Nanobody side chains against the C-terminal domain of a Eubacteriales transcriptional regulatory protein

The site on this target, the C-terminal part of a transcriptional regulatory protein from Eubacteriales, posed a problem of mixed chemistry. Its helices presented alanines and a valine, which offer little nonpolar surface apiece, alongside aromatic and charged groups. A nanobody had to cover the former while accommodating the latter. All structures and binding effects described here were computed, not measured.

Target sequence: MNPIINRKQDILYKDLAVDLTAHRVSRAGHELLLTPREFALLAVLVTHCDTALSRSQLLEAAWGYAFIGESRTVDVHINRLRRKLGLQNDIQTVYKVGYRLNSAN

Starting nanobody: QGQLVESGGGLVQPGGSLRLSCADAGDLFILSVMAWYRQAPGKERELVARIAIVGYANYADFVKGRFTISRDNAKSTLYLQMNSLKPEDTAMYYCARRRVTSGGSDYWGQGTRVTVSA

Backbone model:
């Protein structure tokens, strides 16, 4: 009987490894600690690199309707991701649209 | 475009349970908000439950805690656990996939029939 091999789906963004199955992000093998809500937002950004996403799109894709409310909640979590992951120059605010994670640099 | 394949429908007595599954053969599952919709004869199709990419769920009011949506991203499979079934839950149940960047229509499966009767 062959063991069931769970396929690990890591998304690589620069030196970050984002494990969508374990809900973990690491750099050089060291886990970076995110809340579940922060991780969900990161997961949407890394799976949609170079695409500007509105706050409404981010709310739905990352959190469903569980956190439908003020769009400032998205802004707070974006700022936390920038700080915790060092992505200040990578997560771009796109004027009148929302946010984009840039792949090129 | 991938294929959504629903299973797990059938005939069940009131108060019974069913677990619906939807397998996504393509690579779009992890990029997508997933949902279950239903359509009873003579009625409009309605949302049952929706689940975000990493598992946050939202439910229609009529579910009232009886159903649980879940997703297994490693297996590209969507689930609906249906408990305390009532005759009014009788419908065709559809799996749907919606890409985050699309403002358009969901991609739909062919459906699986659920019948709740004595």
């Amino acid at each position: 009987m062959n063991p069931i091999i769970n396929r690990k789906q890591d998304i690589l963004y620069k030196d970050l490894a984002v494990d969508l199955t374990a809900h973990r992000v690491s750099r050089a093998g060291h886990e970076l600690l995110l809340t579940p809500r922060e991780f969900a937002l990161l997961a949407v950004l890394v799976t949609h690199c170079d695409t500007a996403l509105s706050r409404s799109q981010l709310l739905e894709a990352a959190w469903g309707y569980a956190f439908i409310g003020e769009s400032r909640t998205v802004d707070v979590h974006i700022n936390r991701l920038r700080r915790k992951l060092g992505l200040q120059n990578d997560i771009q605010t796109v004027y009148k649209v929302g946010y984009r994670l840039n792949s090129a640099n | 475009q991938g294929q959504l394949v629903e299973s797990g429908g059938g005939l069940v007595q009131p108060g019974g349970s069913l677990r619906l599954s939807c397998a996504d053969a393509g690579d779009l599952f992890i990029l997508s908000v997933m949902a279950w919709y239903r359509q009873a004869p003579g009625k409009e199709r309605e949302l049952v439950a929706r689940i975000a990419i990493v598992g946050y769920a939202n439910y229609a009011d009529f579910v009232k805690g009886r159903f649980t949506i879940s997703r297994d991203n490693a297996k590209s499979t969507l689930y609906l656990q249906m408990n305390s079934l009532k005759p009014e839950d009788t419908a065709m149940y559809y799996c749907a996939r919606r890409r985050v960047t699309s403002g358009g229509s969901d991609y739909w499966g062919q459906g699986t029939r659920v019948t709740v009767s004595a």

Residues were numbered sequentially along each chain, without an antibody numbering scheme. Each trial made one change to the reference, meaning the best nanobody so far, and was compared with it.

Trial 1 put leucine in place of Ile53 in CDR2, and predicted binding was stronger. Both residues made a backbone-to-backbone hydrogen bond with target Ala61, but leucine also packed against that alanine. Moving the side chain's branch away from the backbone probably improved the fit. This design became the reference.

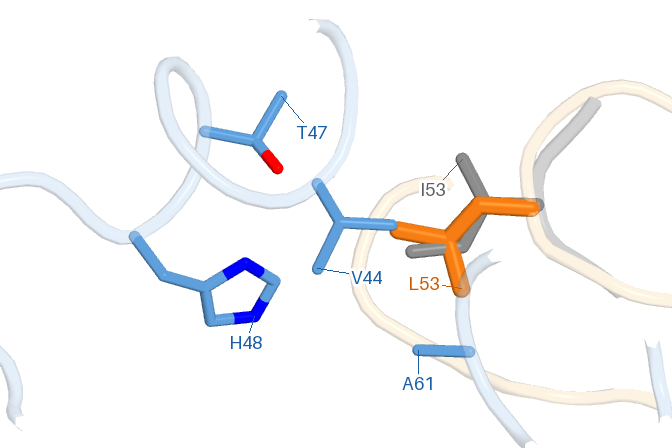
Leucine (new, orange) in place of Ile53 (old, gray), with target Val44, Thr47, His48 and Ala61 in blue. Each close-up shows one of several predicted models, with close polar atoms joined by dashes; a bond that most other predictions lack is treated as absent in the text.

Trial 2, serine in place of Asn58 in CDR2, left predicted binding about the same. Asparagine had hydrogen-bonded to the backbones of target Trp63 and Gly64, whereas the shorter serine reached only Gly64. New packing of binder Leu31 and Leu53 against target Thr47 and Val44, respectively, may have compensated. Asn58 stayed.

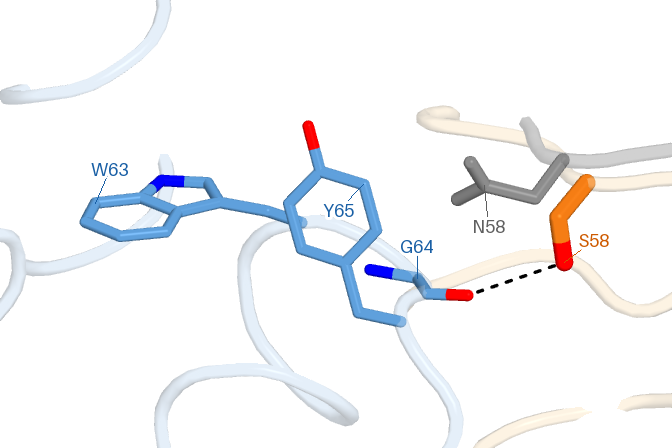
Serine in place of Asn58, with target Trp63, Gly64 and Tyr65.

Trial 3 introduced tyrosine in place of Val33 in CDR1, which weakened predicted binding. Valine had rested against target Glu60 and Ala61, but tyrosine touched only Glu60, perhaps because its ring was too bulky to settle as closely. The binder's leucines gained the same contacts as in trial 2, yet Val33 remained preferable.

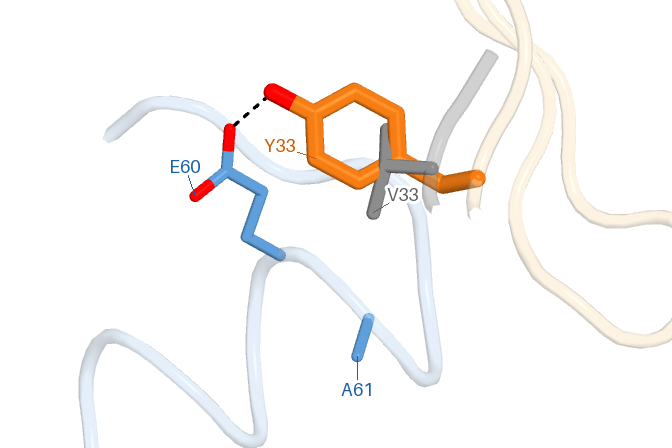
Tyrosine in place of Val33, with target Glu60 and Ala61.

With phenylalanine in place of binder Leu53 in trial 4, predicted binding was much weaker. Leucine had held target Ala61 through both packing and a backbone bond, while the variant could not be placed reliably on the target. A broad, rigid ring plausibly did not fit, and the change was dropped.

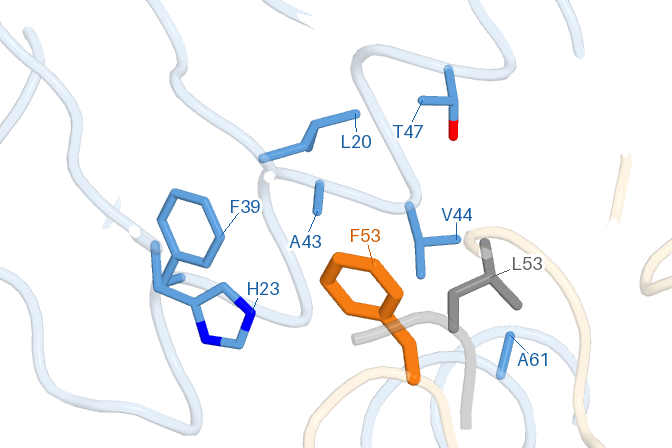
Phenylalanine in place of Leu53, with target residues including Leu20, Phe39, Ala43 and Ala61.

Trial 5 put tryptophan in place of Asp27 in CDR1, and predicted binding was essentially unchanged. Neither residue kept a lasting contact with the target, so the large ring apparently had nothing to cover. Elsewhere, binder Asn58 gained packing with target Gly64, and binder Tyr56 lost it with target Pro36. The reference stood.

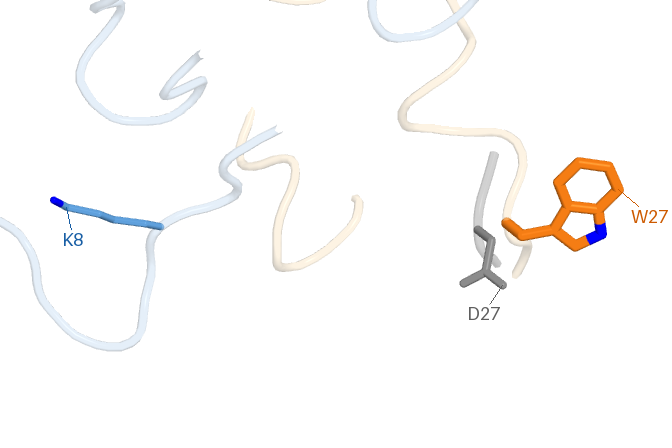
Tryptophan in place of Asp27, with target Lys8.

Trial 6, tyrosine in place of binder Leu53, gave much weaker predicted binding. Where leucine had engaged target Ala61, no dependable arrangement emerged for tyrosine. Together with phenylalanine, this suggested that the ring itself was the difficulty, with or without a hydroxyl. Leucine was kept.

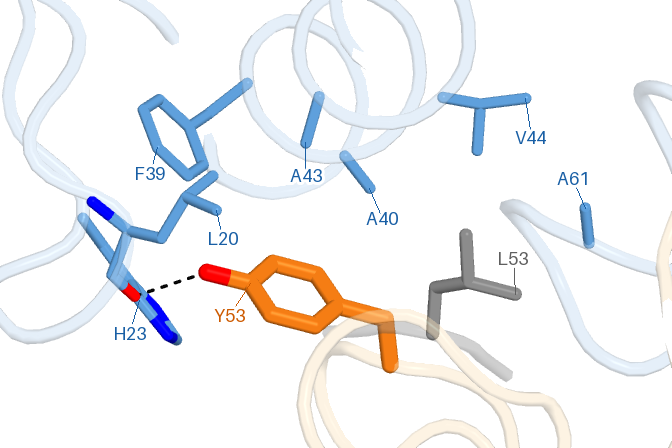
Tyrosine in place of Leu53, with target residues including Leu20, His23, Ala43 and Ala61.

In trial 7, tyrosine in place of Arg50 in CDR2 made predicted binding weaker. Arginine had formed a salt bridge with target Glu60, while the neutral ring lay against Glu60, Gly64 and Ala66. Binder Ile30 also reached target Ile5, but binder Asn58 lost its hydrogen bond to target Trp63. The added packing seemingly did not repay the lost polar interactions, and Arg50 stayed.

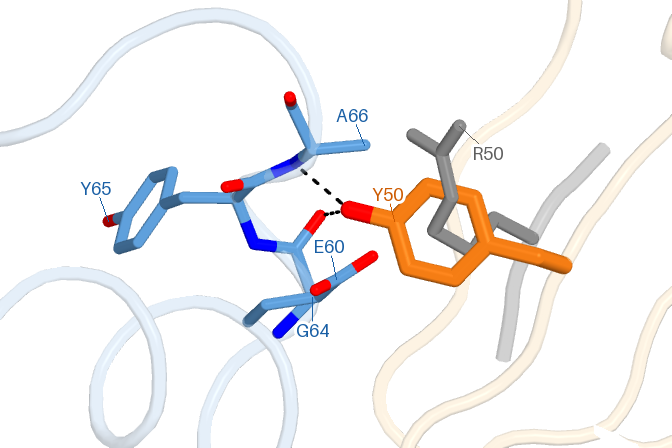
Tyrosine in place of Arg50, with target Glu60, Gly64, Tyr65 and Ala66.

Trial 8 used leucine in place of Val54 in CDR2, and predicted binding held level. The longer side chain extended its contact from target Ala40 to Phe39 and Ala43 as well. However, binder Asn58 again lost its bond to target Trp63, possibly cancelling the gain. Val54 was retained.

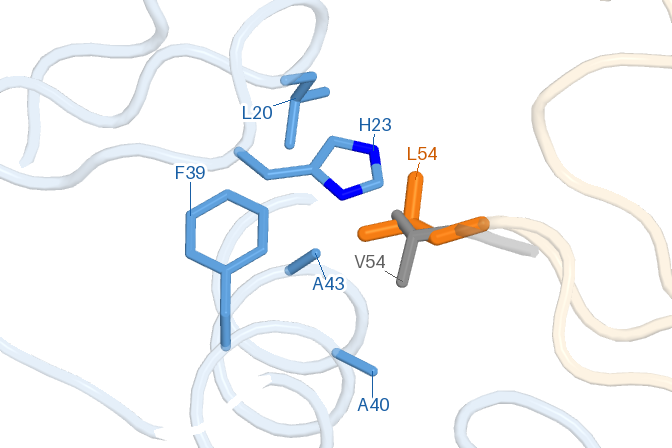
Leucine in place of Val54, with target residues including Phe39, Ala40 and Ala43.

With valine in place of binder Leu53 in trial 9, predicted binding was weaker. The backbone bond to target Ala61 survived, but the packing against it disappeared. Valine branches next to the backbone, like isoleucine, and probably lacked leucine's reach. New contacts from binder Leu31 to target Thr47 and binder Asn58 to target Gly64 did not make up the difference, so leucine stayed.

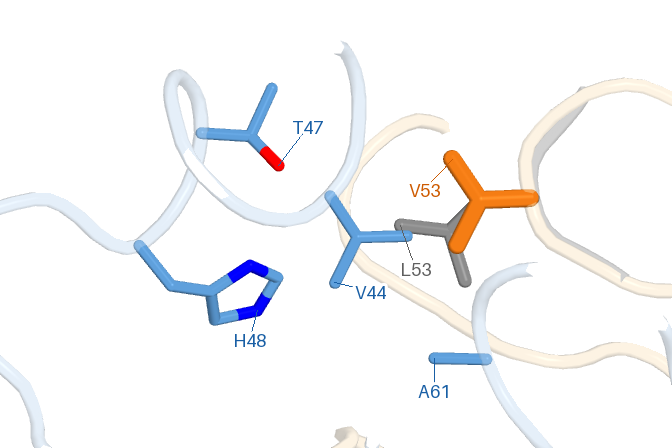
Valine in place of Leu53, with target Val44, Thr47, His48 and Ala61.

Trial 10 put valine in place of Ala52 in CDR2, which strengthened predicted binding. Alanine had touched target Ala62 and Trp63, whereas valine sat against Ala61 and Ala62. The surrounding interface shifted too. Binder Leu31 met target Thr47 and His48, and binder Leu53 gave up both interactions with target Ala61 while gaining Ala43. Binder Arg50 lost its salt bridge to target Glu60. A better overall nonpolar fit may have outweighed these losses, and this design became the reference.

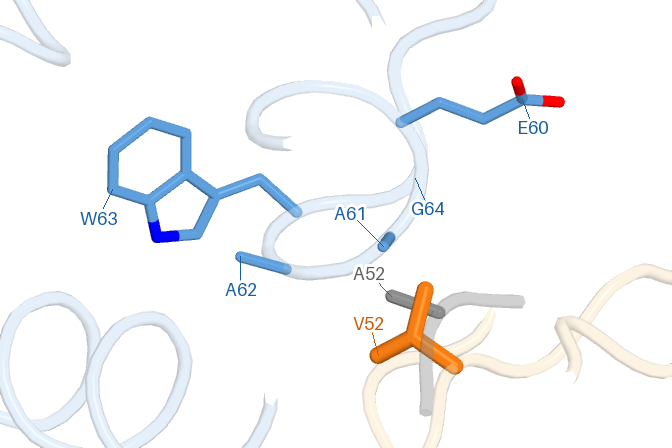
Valine in place of Ala52, with target Glu60 through Gly64.

Trial 11, isoleucine in place of binder Val52, made little difference to predicted binding. Both side chains lay against target Ala61 and Ala62, so the extra carbon appeared to be tolerated without finding a new partner. Valine remained.

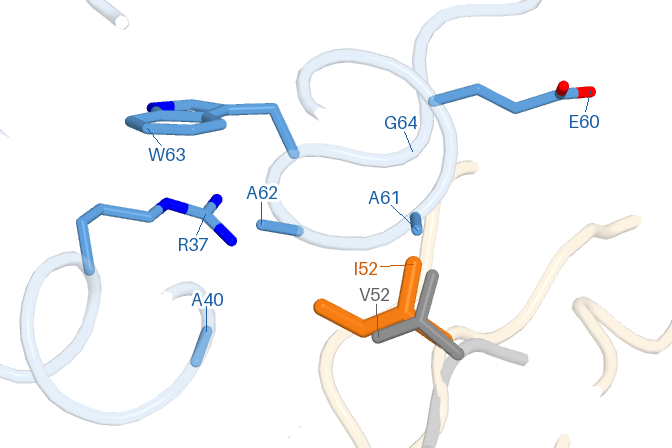
Isoleucine in place of Val52, with target residues including Ala61, Ala62 and Trp63.

In trial 12, glutamine in place of Arg98 in CDR3 made predicted binding much weaker. Arginine had formed a salt bridge with target Glu60, while the shorter, neutral glutamine held no persistent contact. Binder Leu31 also lost target His48. With Arg50 no longer paired to Glu60, this charge pair was probably especially valuable. Arg98 was kept.

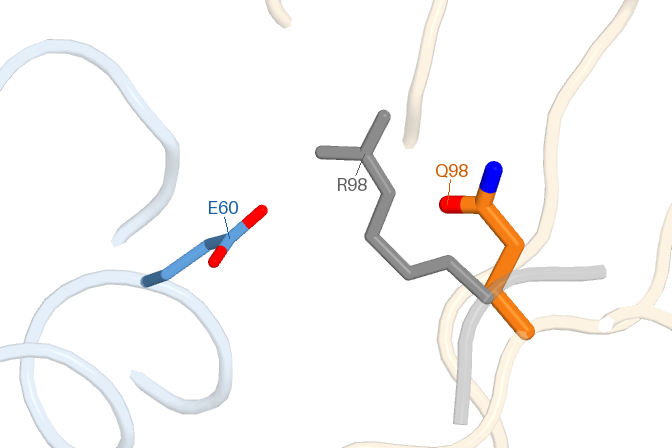
Glutamine in place of Arg98, with target Glu60.

Trial 13 introduced lysine in place of binder Leu53, and predicted binding weakened sharply. In the reference, leucine nestled against target Leu20, Ala43 and Thr47. The variant yielded no trustworthy complex, but burying a charge in that largely nonpolar patch would likely be costly. The change was discarded.

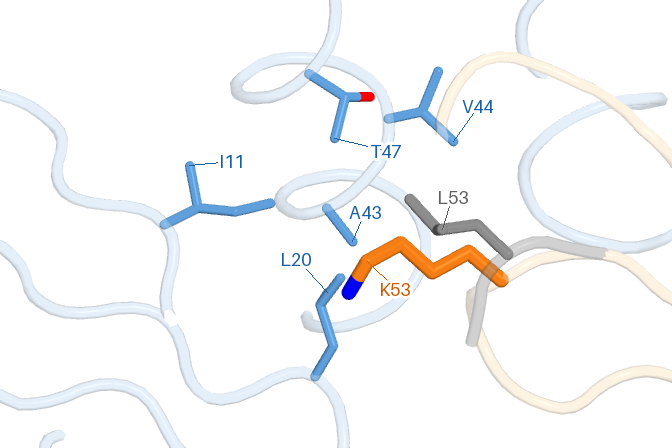
Lysine in place of Leu53, overlaid on the reference's pose, with target residues including Leu20, Ala43 and Thr47.

Trial 14, aspartate in place of Thr101 in CDR3, gave weaker predicted binding. Both residues only grazed the target's His48, Thr51, Leu53 and Gln57, so the contacts did not explain the result. Thr101 stayed.

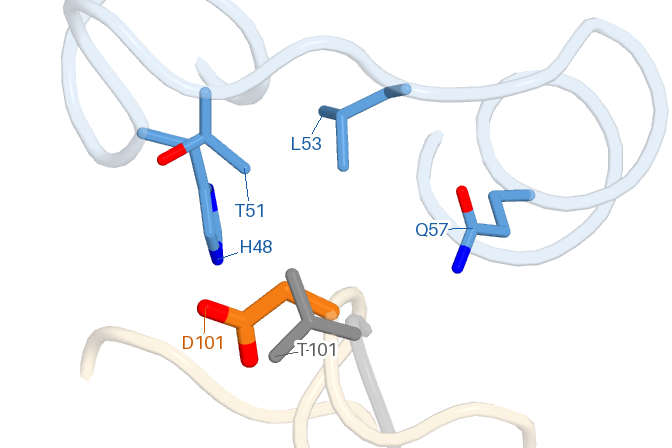
Aspartate in place of Thr101, with the target's His48, Thr51, Leu53 and Gln57.

With phenylalanine in place of Leu28 in CDR1 in trial 15, predicted binding was stronger. Neither residue touched the target consistently, and the one new contact was between binder framework residue Ala74 and target Gln9. An indirect effect on loop shape was possible, though the contacts left the cause unclear. This design became the reference.

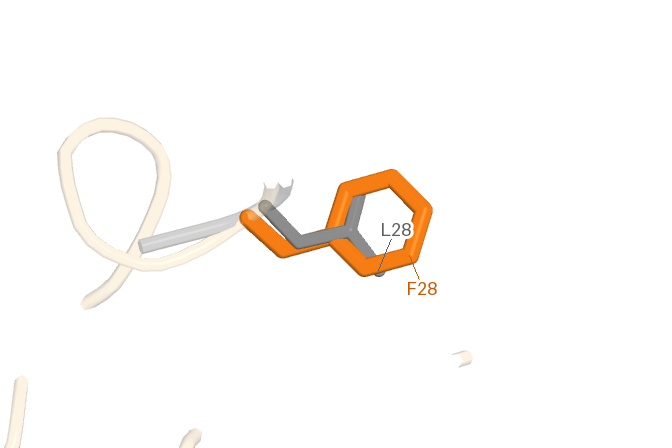
Phenylalanine in place of Leu28, with no target residue near enough to draw.

Trial 16 restored isoleucine in place of binder Leu53, and predicted binding was much weaker. Leucine had packed against target Leu20 and Ala43, whereas isoleucine merely brushed Val44, Thr47, His48 and Ala61. Added contacts from binder Ile30 to target Gln9 and Leu20, and from binder Tyr56 to target Arg37, did not compensate. The gap between the isomers was wider than in trial 1, suggesting that the shifted interface depended more on leucine's shape. Leucine was retained.

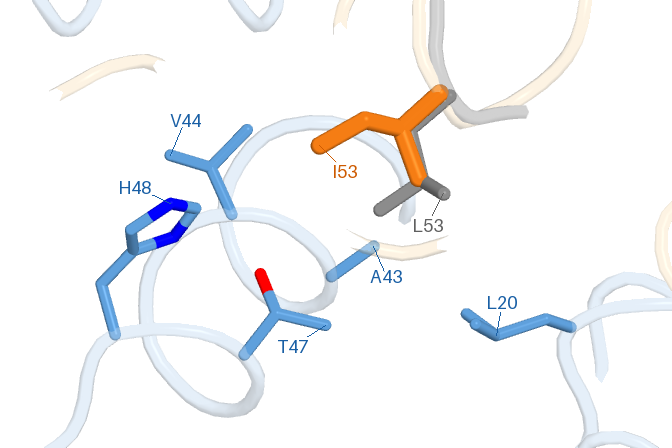
Isoleucine in place of Leu53, with target Leu20, Ala43, Val44, Thr47 and His48.

Trial 17, arginine in place of binder Leu53, greatly weakened predicted binding. No reliable bound arrangement replaced leucine's contacts with target Leu20 and Ala43. As with lysine, a long, charged side chain seemed ill suited to those hydrocarbon neighbours, and the reference stood.

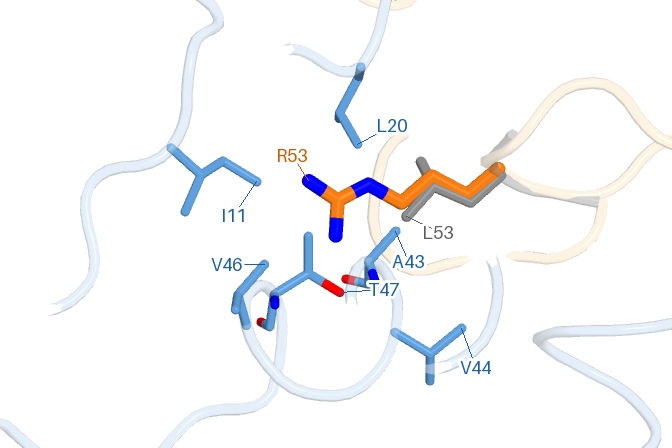
Arginine in place of Leu53, overlaid on the reference's pose, with target residues including Leu20, Ala43 and Val44.

The best design overall came from trial 15 and carried Phe28, Val52 and Leu53. Its predicted binding was much stronger than the starting nanobody's, although confidence in the modelled interface was only moderate.

Final nanobody: QGQLVESGGGLVQPGGSLRLSCADAGDFFILSVMAWYRQAPGKERELVARIVLVGYANYADFVKGRFTISRDNAKSTLYLQMNSLKPEDTAMYYCARRRVTSGGSDYWGQGTRVTVSA

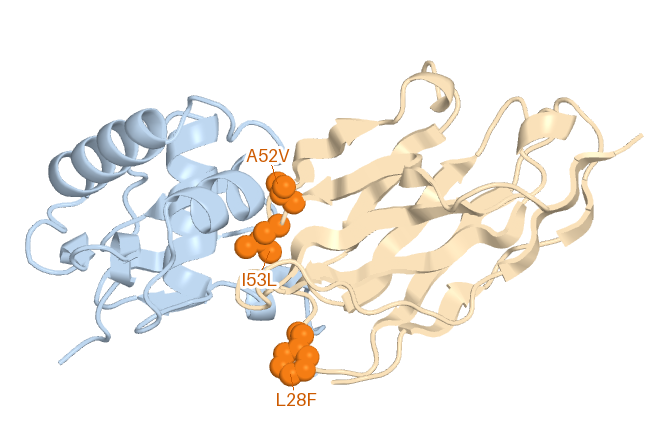
The final complex, with the target pale blue, the binder pale orange, and the side chains of Phe28, Val52 and Leu53 as orange spheres.

Against this target, the predictions favored closely fitted aliphatic side chains in CDR2. Binder position 53 preferred leucine, set against target Leu20 and Ala43, and position 52 suited valine or isoleucine against target Ala61 and Ala62. They also favored arginine at binder position 98 to pair with target Glu60, and phenylalanine at 28 for reasons that remained uncertain. Around this core, binder Val54 and Tyr56 covered target Ala40, while binder Leu31 and Val100 met target His48, though of these four only Val54 was varied. The predictions disfavored aromatic, positively charged or beta-branched residues at binder position 53, tyrosine at 33 or 50, glutamine at 98 and aspartate at 101. Extra bulk alone was no dependable gain, and matching the site's shape and charge appeared to matter more.